# Mutational analysis of a minibinder designed against YbeY

The target was endoribonuclease YbeY from Myxococcota, a member of a family of metal-dependent enzymes involved in ribosomal RNA maturation. The site addressed by the 66-residue minibinder spanned several strands and their neighbouring helices and loops. All structures and changes in binding were computed, and none was measured in the laboratory.

Target sequence: MPFHLSIVRGPHAGLDRADLKVRLEAMMRKRNLEVEEVSFLLTDDKQIHELNREYRGYDKPTDVLAFALTEGDVGPRDTGLLGDVIVSVPTARRQAREAKRPLVDELTMLLAHGLLHLLGYDHATVKEDRVMRAETDVLVAAAELASASKKKKARAPSKKRTVALAIAQRSPGAPPKKAPKKG

Starting binder: LEPGEPLVLRLLEIHPSPENPTREEREEAIRVLRASGRPRYNALADVIEENLRKGKPFPVRIYARD

A model of the two together, with the target as the first chain:
């Protein structure tokens, strides 16, 4: 997957880079972004504040910024370069605490929101906001499912499966069927 | 410009006001992108060059959640 994840201006306690990559891969795949380039940057309040001030004119931090490359209005050109998504980890942590959810879930939502901006979604009207929230939920669900599936595989026992009680299956377990699984 | 770096942030170091960059700033962005040798960066340079000829804005928009 041609996205890049950078984590800078740390340390940032409680981040799992591998899990974040699994979540980002799932979101990119859900949007059929197999070849497009995206940069994701996790940083601190100072850096995102400077960017927000310099490029949006607001002298305050924010939770996420998206710097979207817009295609020209003349001629159909597809560069495959979508842009940059920047997230403040400290702001996401405060928001996660207030919402009583894990930091990774808040980061996932903010990264999904930024990715949708790179795809041309906005929330300037009530209708646009409703659509973008729904699409964010779709991406978050895909990311959470992929994360849960990866953790389930990592916890599966490596030993041989027990004999099945039923003739019909295999193994893993039971269900076997699930891969990899215990029986 | 290296793969994996935030491309748009690197370009914006040339253009402090992306909504209204000067001609010279746009020409510098084109030079930097073409010097990379990357086909995708050359394609982006083509977009910027076309926009410059047509009087169109630099092809960046900046969004936040709020």
């Amino acid at each position: 997957m041609p996205f890049h994840l950078s984590i800078v201006r740390g340390p940032h306690a409680g981040l799992d880079r591998a899990d974040l990559k699994v979540r980002l891969e799932a979101m990119m795949r859900k949007r059929n972004l197999e070849v497009e380039e995206v940069s994701f940057l996790l940083t601190d309040d100072k850096q995102i504040h400077e960017l927000n001030r310099e490029y949006r004119g607001y002298d305050k931090p924010t939770d996420v910024l998206a710097f979207a490359l817009t295609e020209g209005d003349v001629g159909p050109r597809d560069t495959g370069l979508l842009g940059d998504v920047i997230v403040s980890v400290p702001t996401a942590r405060r928001q996660a605490r207030e919402a009583k959810r894990p930091l990774v879930d808040e980061l996932t939502m903010l990264l999904a929101h930024g990715l949708l901006h790179l795809l041309g979604y906005d929330h300037a009207t009530v209708k646009e906001d409703r659509v973008m929230r729904a699409e964010t939920d779709v991406l978050v669900a895909a990311a959470e499912l992929a994360s849960a599936s990866k953790k389930k595989k990592a916890r599966a026992p490596s030993k041989k499966r027990t004999v099945a009680l039923a003739i019909a299956q295999r193994s893993p377990g039971a269900p076997p069927k699930k891969a990899p699984k215990k029986g | 410009l290296e793969p994996g770096e935030p491309l748009v942030l690197r370009l914006l170091e040339i253009h402090p006001s992306p909504e209204n960059p000067t001609r010279e700033e746009r020409e510098e962005a084109i030079r930097v992108l073409r010097a990379s040798g990357r086909p995708r960066y050359n394609a982006l340079a083509d977009v910027i060059e076309e926009n410059l000829r047509k009087g169109k804005p630099f092809p960046v928009r900046i969004y936040a959640r709020d």

Each variant was made from the best design so far and compared with it. Mutated residues always belong to the binder, and the partners they contact to the target.

## V8I+P16K

Val8, in the first helix, packed against the target's Phe67, Leu69 and Asp84, while the loop residue Pro16 grazed Glu54 and Tyr55. In this model, V8I+P16K appeared to leave the binder no better or worse at binding, and the starting design was retained. Ile8 kept these contacts and added Gly83, suggesting room for one more methyl group. Lys16 remained peripheral.

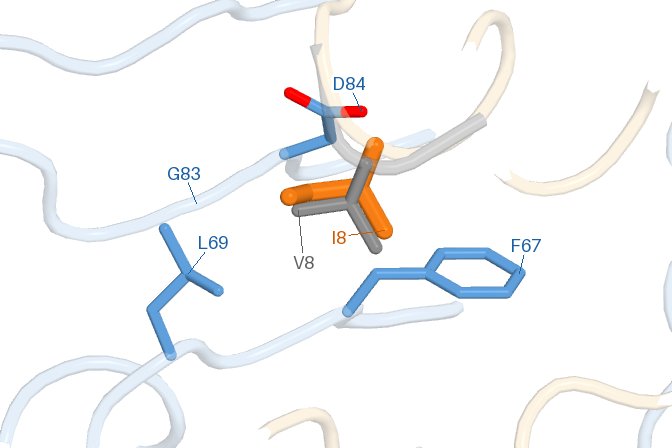
V8I beside Phe67, Leu69, Gly83 and Asp84, with the old side chain gray, the new one orange and target residues blue. Dashes in these pictures mark polar contacts in a single prediction; the text counts only contacts that most of the models share.

## P6S+L44I+R65M

Pro6 rested on the target's Asp84, and Leu44, in the third helix, on Leu69 and Leu81. Arg65, in the terminal loop, formed a salt bridge with Asp63 and lay against Val64, Leu110 and His113. Here P6S+L44I+R65M lowered predicted binding sharply. Ser6 hydrogen-bonded to Ser39, Ile44 added Thr79, and Met65 added Met109 but lost the salt bridge. That loss, or isoleucine's different shape, may have mattered, but the effects could not be separated.

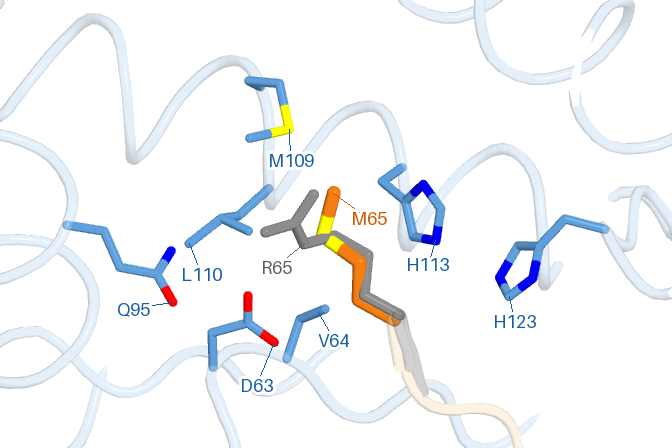
R65M among target residues including Asp63, Val64, Met109, Leu110 and His113.

## V8Y+L44T

Binder residues Val8 and Leu44 both touched the target's Leu69, with Phe67 and Leu81 to either side. On this prediction, V8Y+L44T would make binding much weaker. Tyr8 reached further, hydrogen-bonding to the Leu81 backbone, whereas Thr44 left Leu69 and only brushed Thr79 and Leu81. A bulky ring and a short polar side chain together probably fitted this nonpolar patch poorly.

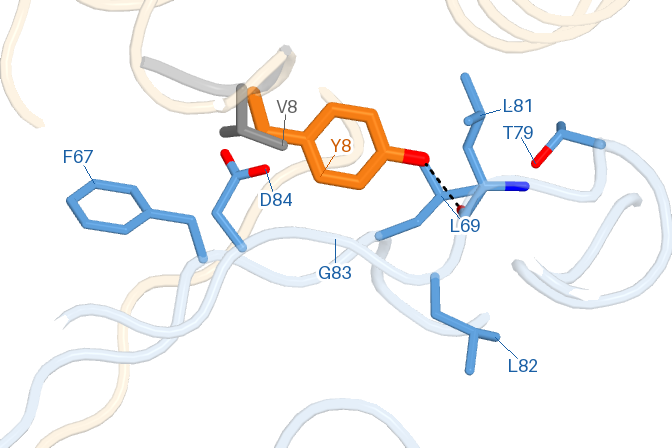
V8Y near the target's Phe67, Leu69, Leu81 and Asp84.

## L9I+R38K

Leu9, in the first helix, packed against the target's Leu51, Phe67 and Ile86, and the loop residue Arg38 paired with Glu37. In this model, L9I+R38K appeared to leave binding essentially unchanged. Ile9 preserved the same hydrophobic contacts, while Lys38 found no stable partner, suggesting that this salt bridge was dispensable.

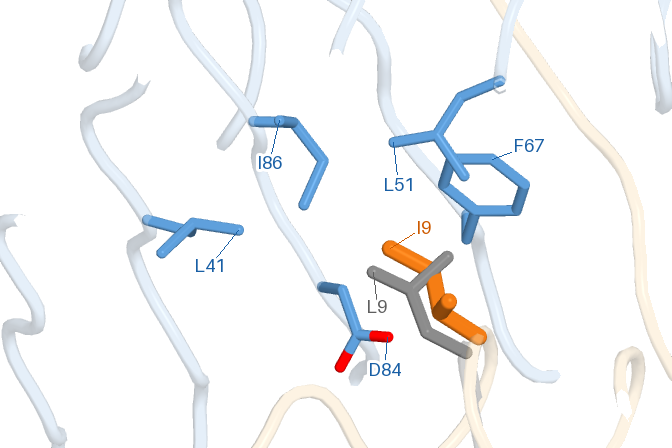
L9I with the target's Leu51, Phe67 and Ile86.

## L12K+A43E+I62L

Leu12 in the first helix and Ile62 in the binder's strand both touched the target's Tyr55 and Phe67, and Ile62 also met Arg56. Ala43, in the third helix, lay on Thr79. Here L12K+A43E+I62L kept predicted binding steady. Lys12 retained only Tyr55, Glu43 stayed on Thr79, and Leu62 added Leu65. The binder's Asp66 also gained a salt bridge with Arg56, so gains may have offset losses.

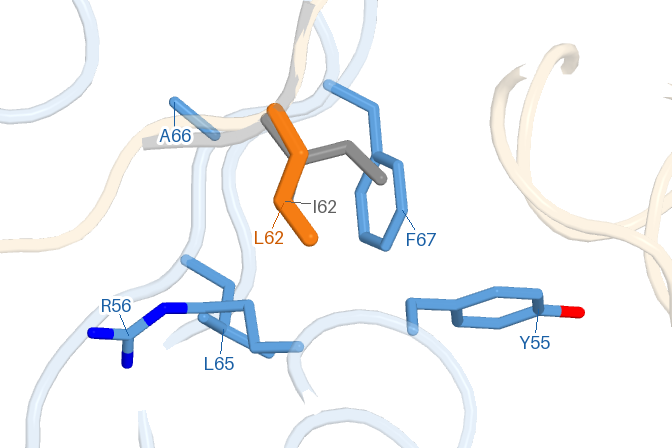
I62L beside the target's Tyr55, Arg56, Leu65 and Phe67.

## R40K+R61P

Arg40, in the third helix, hydrogen-bonded to the backbone of the target's Val35 and Thr79. Arg61, in the strand, made a backbone hydrogen bond with Ala68 and a salt bridge with Asp122. On this prediction, R40K+R61P would make binding weaker. Lys40 lost the Thr79 bond and packing against Glu37; Pro61 kept the Ala68 bond but lost the salt bridge. Lysine's smaller reach for hydrogen bonding or proline's constraint on the strand could have been responsible.

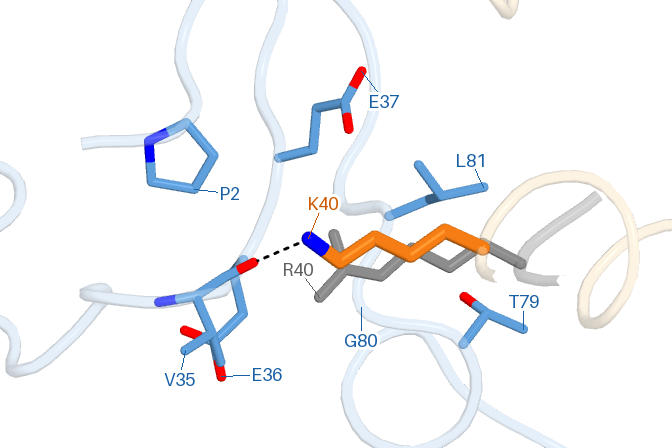
R40K near the target's Val35, Glu37, Thr79, Gly80 and Leu81.

## A43Q+R65Q

Ala43 touched the target's Thr79, while Arg65 paired with Asp63 and extended to Leu110 and His113. In this model, A43Q+R65Q appeared to leave the binder about as good at binding as before. Gln43 stayed on Thr79, and Gln65 kept only packing against Asp63 and His113. A new salt bridge from the binder's Asp66 to the target's Arg56 may have compensated.

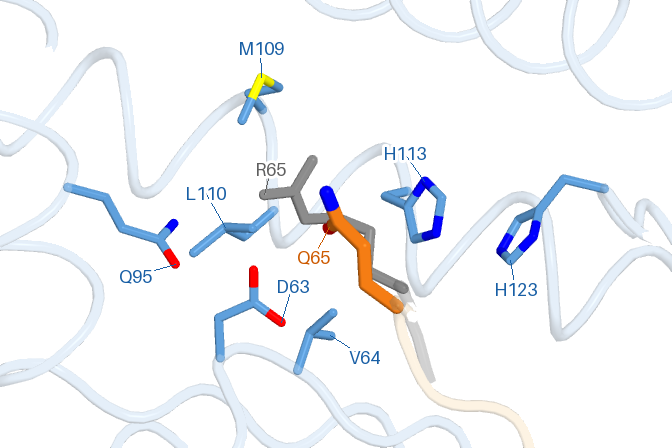
R65Q among target residues including Asp63, Leu110 and His113.

## P6S+K56E

Pro6 lay against the target's Asp84, whereas the binder's loop residue Lys56 had no consistent partner. Here P6S+K56E left predicted binding level. Ser6 again hydrogen-bonded to Ser39, and Glu56 made no lasting contact. Serine's acceptance here suggested that the earlier P6S+L44I+R65M loss owed more to the other mutations.

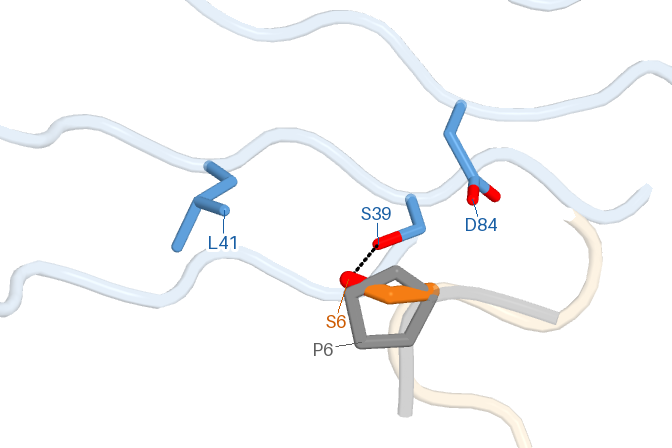
P6S with the target's Ser39, Leu41 and Asp84.

## P6N+R61I

Pro6 contacted the target's Asp84, and the Arg61 side chain contacted Thr70 and Asp122. On this prediction, P6N+R61I would make binding no different. Asn6 bonded to Ser39 through its backbone and touched Leu41. Ile61 retained only the backbone bond to Ala68, implying that the Asp122 salt bridge was not essential, although the binder's Lys56 gained one with Asp73.

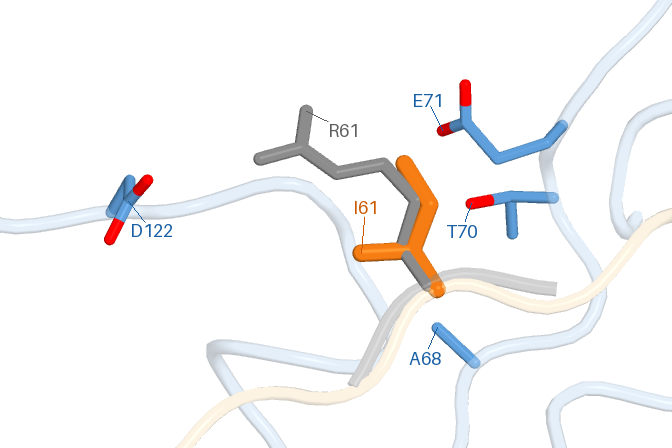
R61I near the target's Ala68, Thr70 and Asp122.

## I14M+E19L+R38Y

Neither Ile14 in the first helix nor Glu19 in the following loop had a stable target contact, while Arg38 paired with Glu37. In this model, I14M+E19L+R38Y appeared to leave the binder better at binding, and it became the best design so far. Leu19 now packed against Tyr55, Tyr38 packed against and hydrogen-bonded to Glu37, and Met14 still had no partner. Extra nonpolar cover for the Tyr55 ring was a plausible benefit, though no mutation was tested alone.

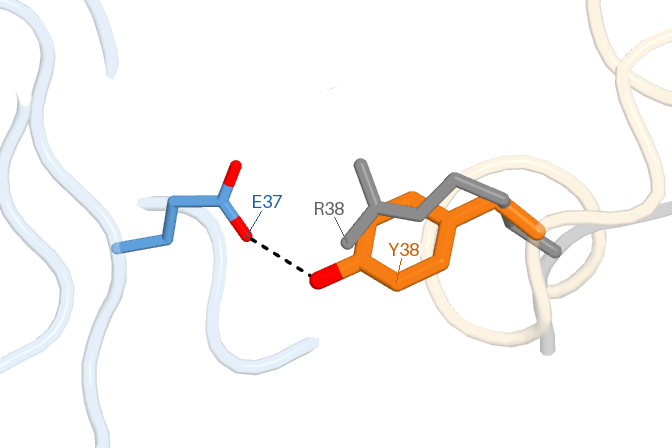
R38Y beside the target's Glu37.

## L9A+P59A+V60F

Leu9 sat against the target's Leu51, Phe67 and Ile86. Pro59, just before the strand, touched Thr70 and shared a backbone hydrogen bond with it, while Val60 skirted Ala68 to Thr70. Here L9A+P59A+V60F greatly lowered predicted binding. Ala9 lost its hydrophobic partners and its backbone bond to Asp84, and Ala59 lost the Thr70 bond. Phe60 packed against Phe67 and Leu69, but apparently could not make up for these losses.

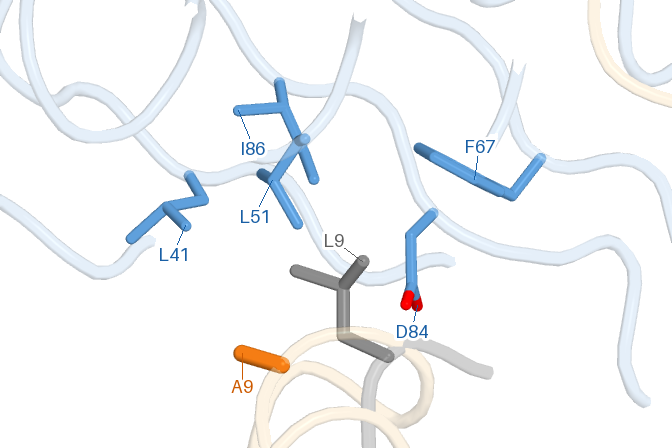
L9A with the target's Leu51, Phe67, Asp84 and Ile86.

## V8Y+Y41F+L44S

Val8 packed against the target's Phe67, Leu69, Gly83 and Asp84. In the third helix, Tyr41 touched Leu81, and Leu44 touched Leu69 and Leu81. On this prediction, V8Y+Y41F+L44S would make binding far weaker. The binder could not be placed reliably, so no new contacts could be assigned. As in V8Y+L44T, enlarging position 8 while making position 44 small and polar probably spoiled the shared patch.

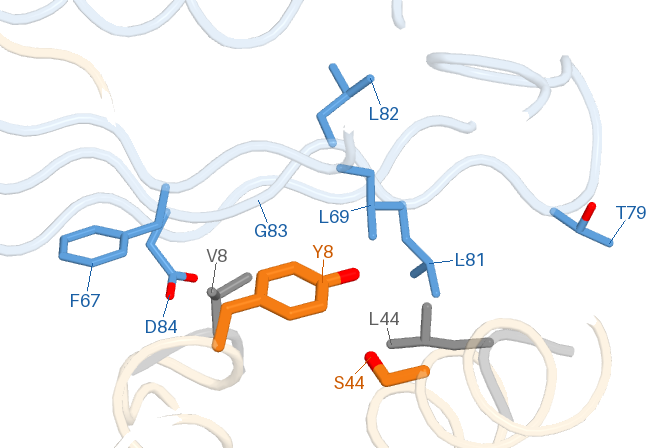
V8Y and L44S near the target's Phe67, Leu69, Leu81 and Asp84.

## G4V+V8S

Gly4, in the opening loop, lay only loosely near the target's His4 and Ser6, while Val8 covered Phe67 and Leu69. In this model, G4V+V8S appeared to leave the binder worse at binding. Val4 remained marginal. Ser8 gained hydrogen bonds to Asp84 and the Phe67 backbone, but both it and the binder's Leu44 lost Leu69. Polar bonds seemed a poor substitute for nonpolar packing here.

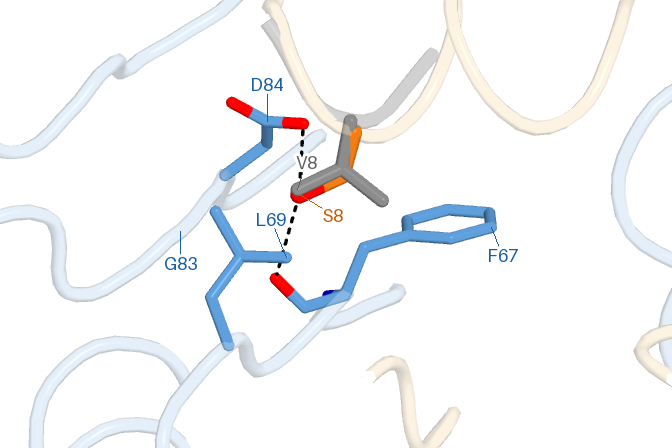
V8S beside the target's Phe67, Leu69, Gly83 and Asp84.

## E5R+R65P

Glu5, in the opening loop, grazed the target's Ser39. Arg65 paired with Asp63 and packed against Val64, Met109, Leu110 and His113. Here E5R+R65P lowered predicted binding. Arg5 made only glancing contacts, and Pro65 retained just Val64, probably being too short and rigid to reach the helical residues beyond.

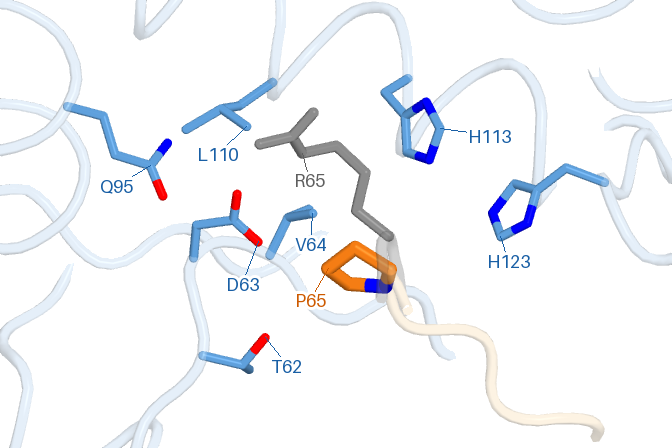
R65P among target residues including Asp63, Val64, Leu110 and His113.

## E5D+E13Q+A64N

Glu5 and the first helix's Glu13 lightly touched the target's Ser39 and Tyr55, respectively. Ala64, in the terminal loop, lay against Arg56 and made backbone hydrogen bonds to His117 and His123. On this prediction, E5D+E13Q+A64N would make binding weaker. Asp5 and Asn64 kept the old contacts, and Gln13 added a backbone bond to Tyr55, none of which explained the decline. The binder's Leu9, however, lost Phe67 and Ile86, hinting at an unfavourable shift.

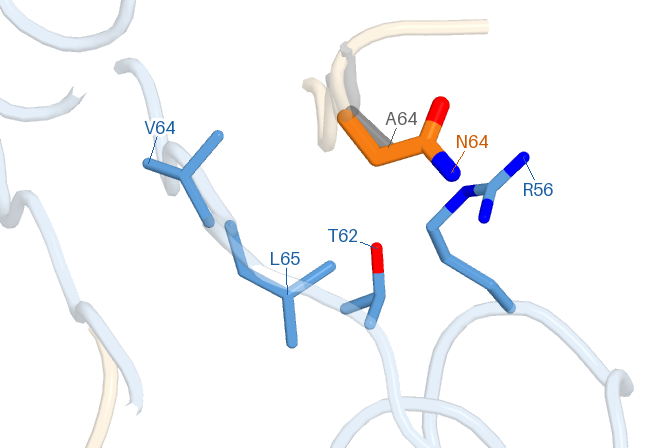
A64N near the target's Arg56, Thr62, Val64 and Leu65.

## V8L+R65Q

Val8 occupied the patch around the target's Phe67 and Leu69, and Arg65 stretched from Asp63 to His113. In this model, V8L+R65Q appeared to leave the binder poorer at binding. Leu8 added Ala68, but the binder's Leu9 lost Ile86. Gln65 hydrogen-bonded to His113 while giving up the salt bridge and much of the packing. Since R65Q had been tolerated earlier, leucine's shape was a suspect, although this time the binder's Asp66 gained no compensating salt bridge.

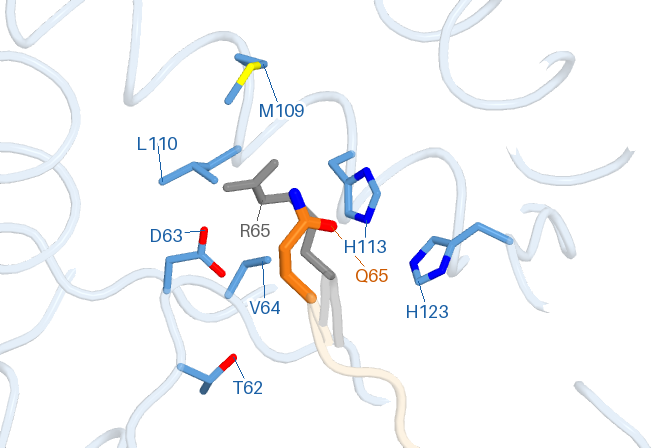
R65Q with target residues including Asp63, Met109, Leu110 and His113.

## H15L+K56E

The loop residue His15 had no consistent target contact, and in this background Lys56 formed a salt bridge with the target's Asp73. Here H15L+K56E raised predicted binding, and the variant became the best design so far. The contacts did not explain the gain: Leu15 had no steady partner, and Glu56 placed a like charge near Asp73. K56E had brought no gain alongside P6S, so an indirect effect of Leu15 was possible but unproven.

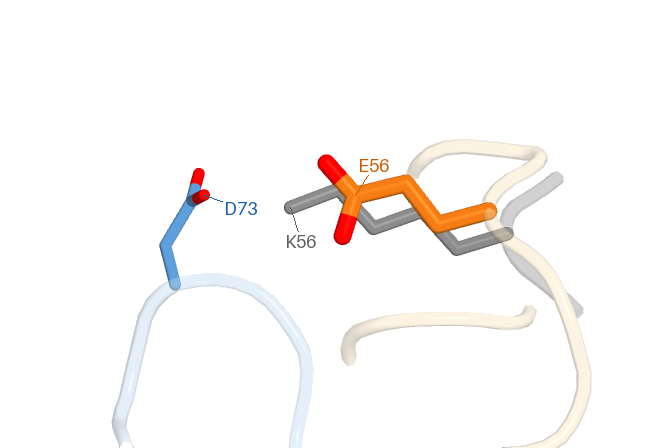
K56E beside the target's Asp73.

## The final design

The best design overall carried I14M+H15L+E19L+R38Y+K56E. It was predicted to bind far better than the starting design, with a confidently modelled interface in which Leu19 still touched the target's Tyr55, although Tyr38 no longer showed a steady contact.

Final binder: LEPGEPLVLRLLEMLPSPLNPTREEREEAIRVLRASGYPRYNALADVIEENLRKGEPFPVRIYARD

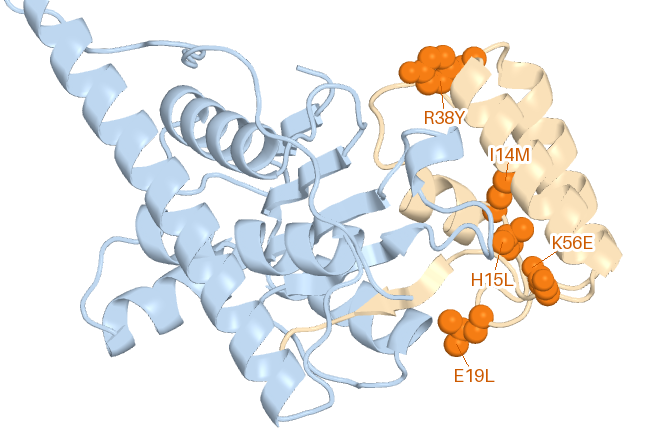
The final complex, with the target pale blue, the binder pale orange and side chains that differ from the start as orange spheres.

## What the target wants from a binder

The predictions favoured a closely fitted nonpolar centre around the target's Phe67, Leu69, Leu81 and Ile86. This meant valine or isoleucine at binder position 8, leucine or isoleucine at 9, and leucine at 44, with backbone bonds from positions 7 to 9 to the target's Asp84. Nonpolar residues at 12, 19 and 62 covered the target's Tyr55, although lysine was tolerated at 12.

Backbone bonds from binder positions 59, 61 and 63 to the target's Thr70, Ala68 and Ala66 formed a second anchor. Arginine remained the safest choice at 40, for its hydrogen bonds to the target's backbone, and at 65, for its reach from the target's Asp63 to His113. Positions 6 and 43 accepted polar residues, and the salt bridges from 38, 56 and 61 appeared expendable.

The predictions argued against tyrosine, serine or leucine at 8, alanine at 9, small polar residues at 44, and proline at 61 or 65. Each was tested only alongside other mutations, so these cautions remained inferences.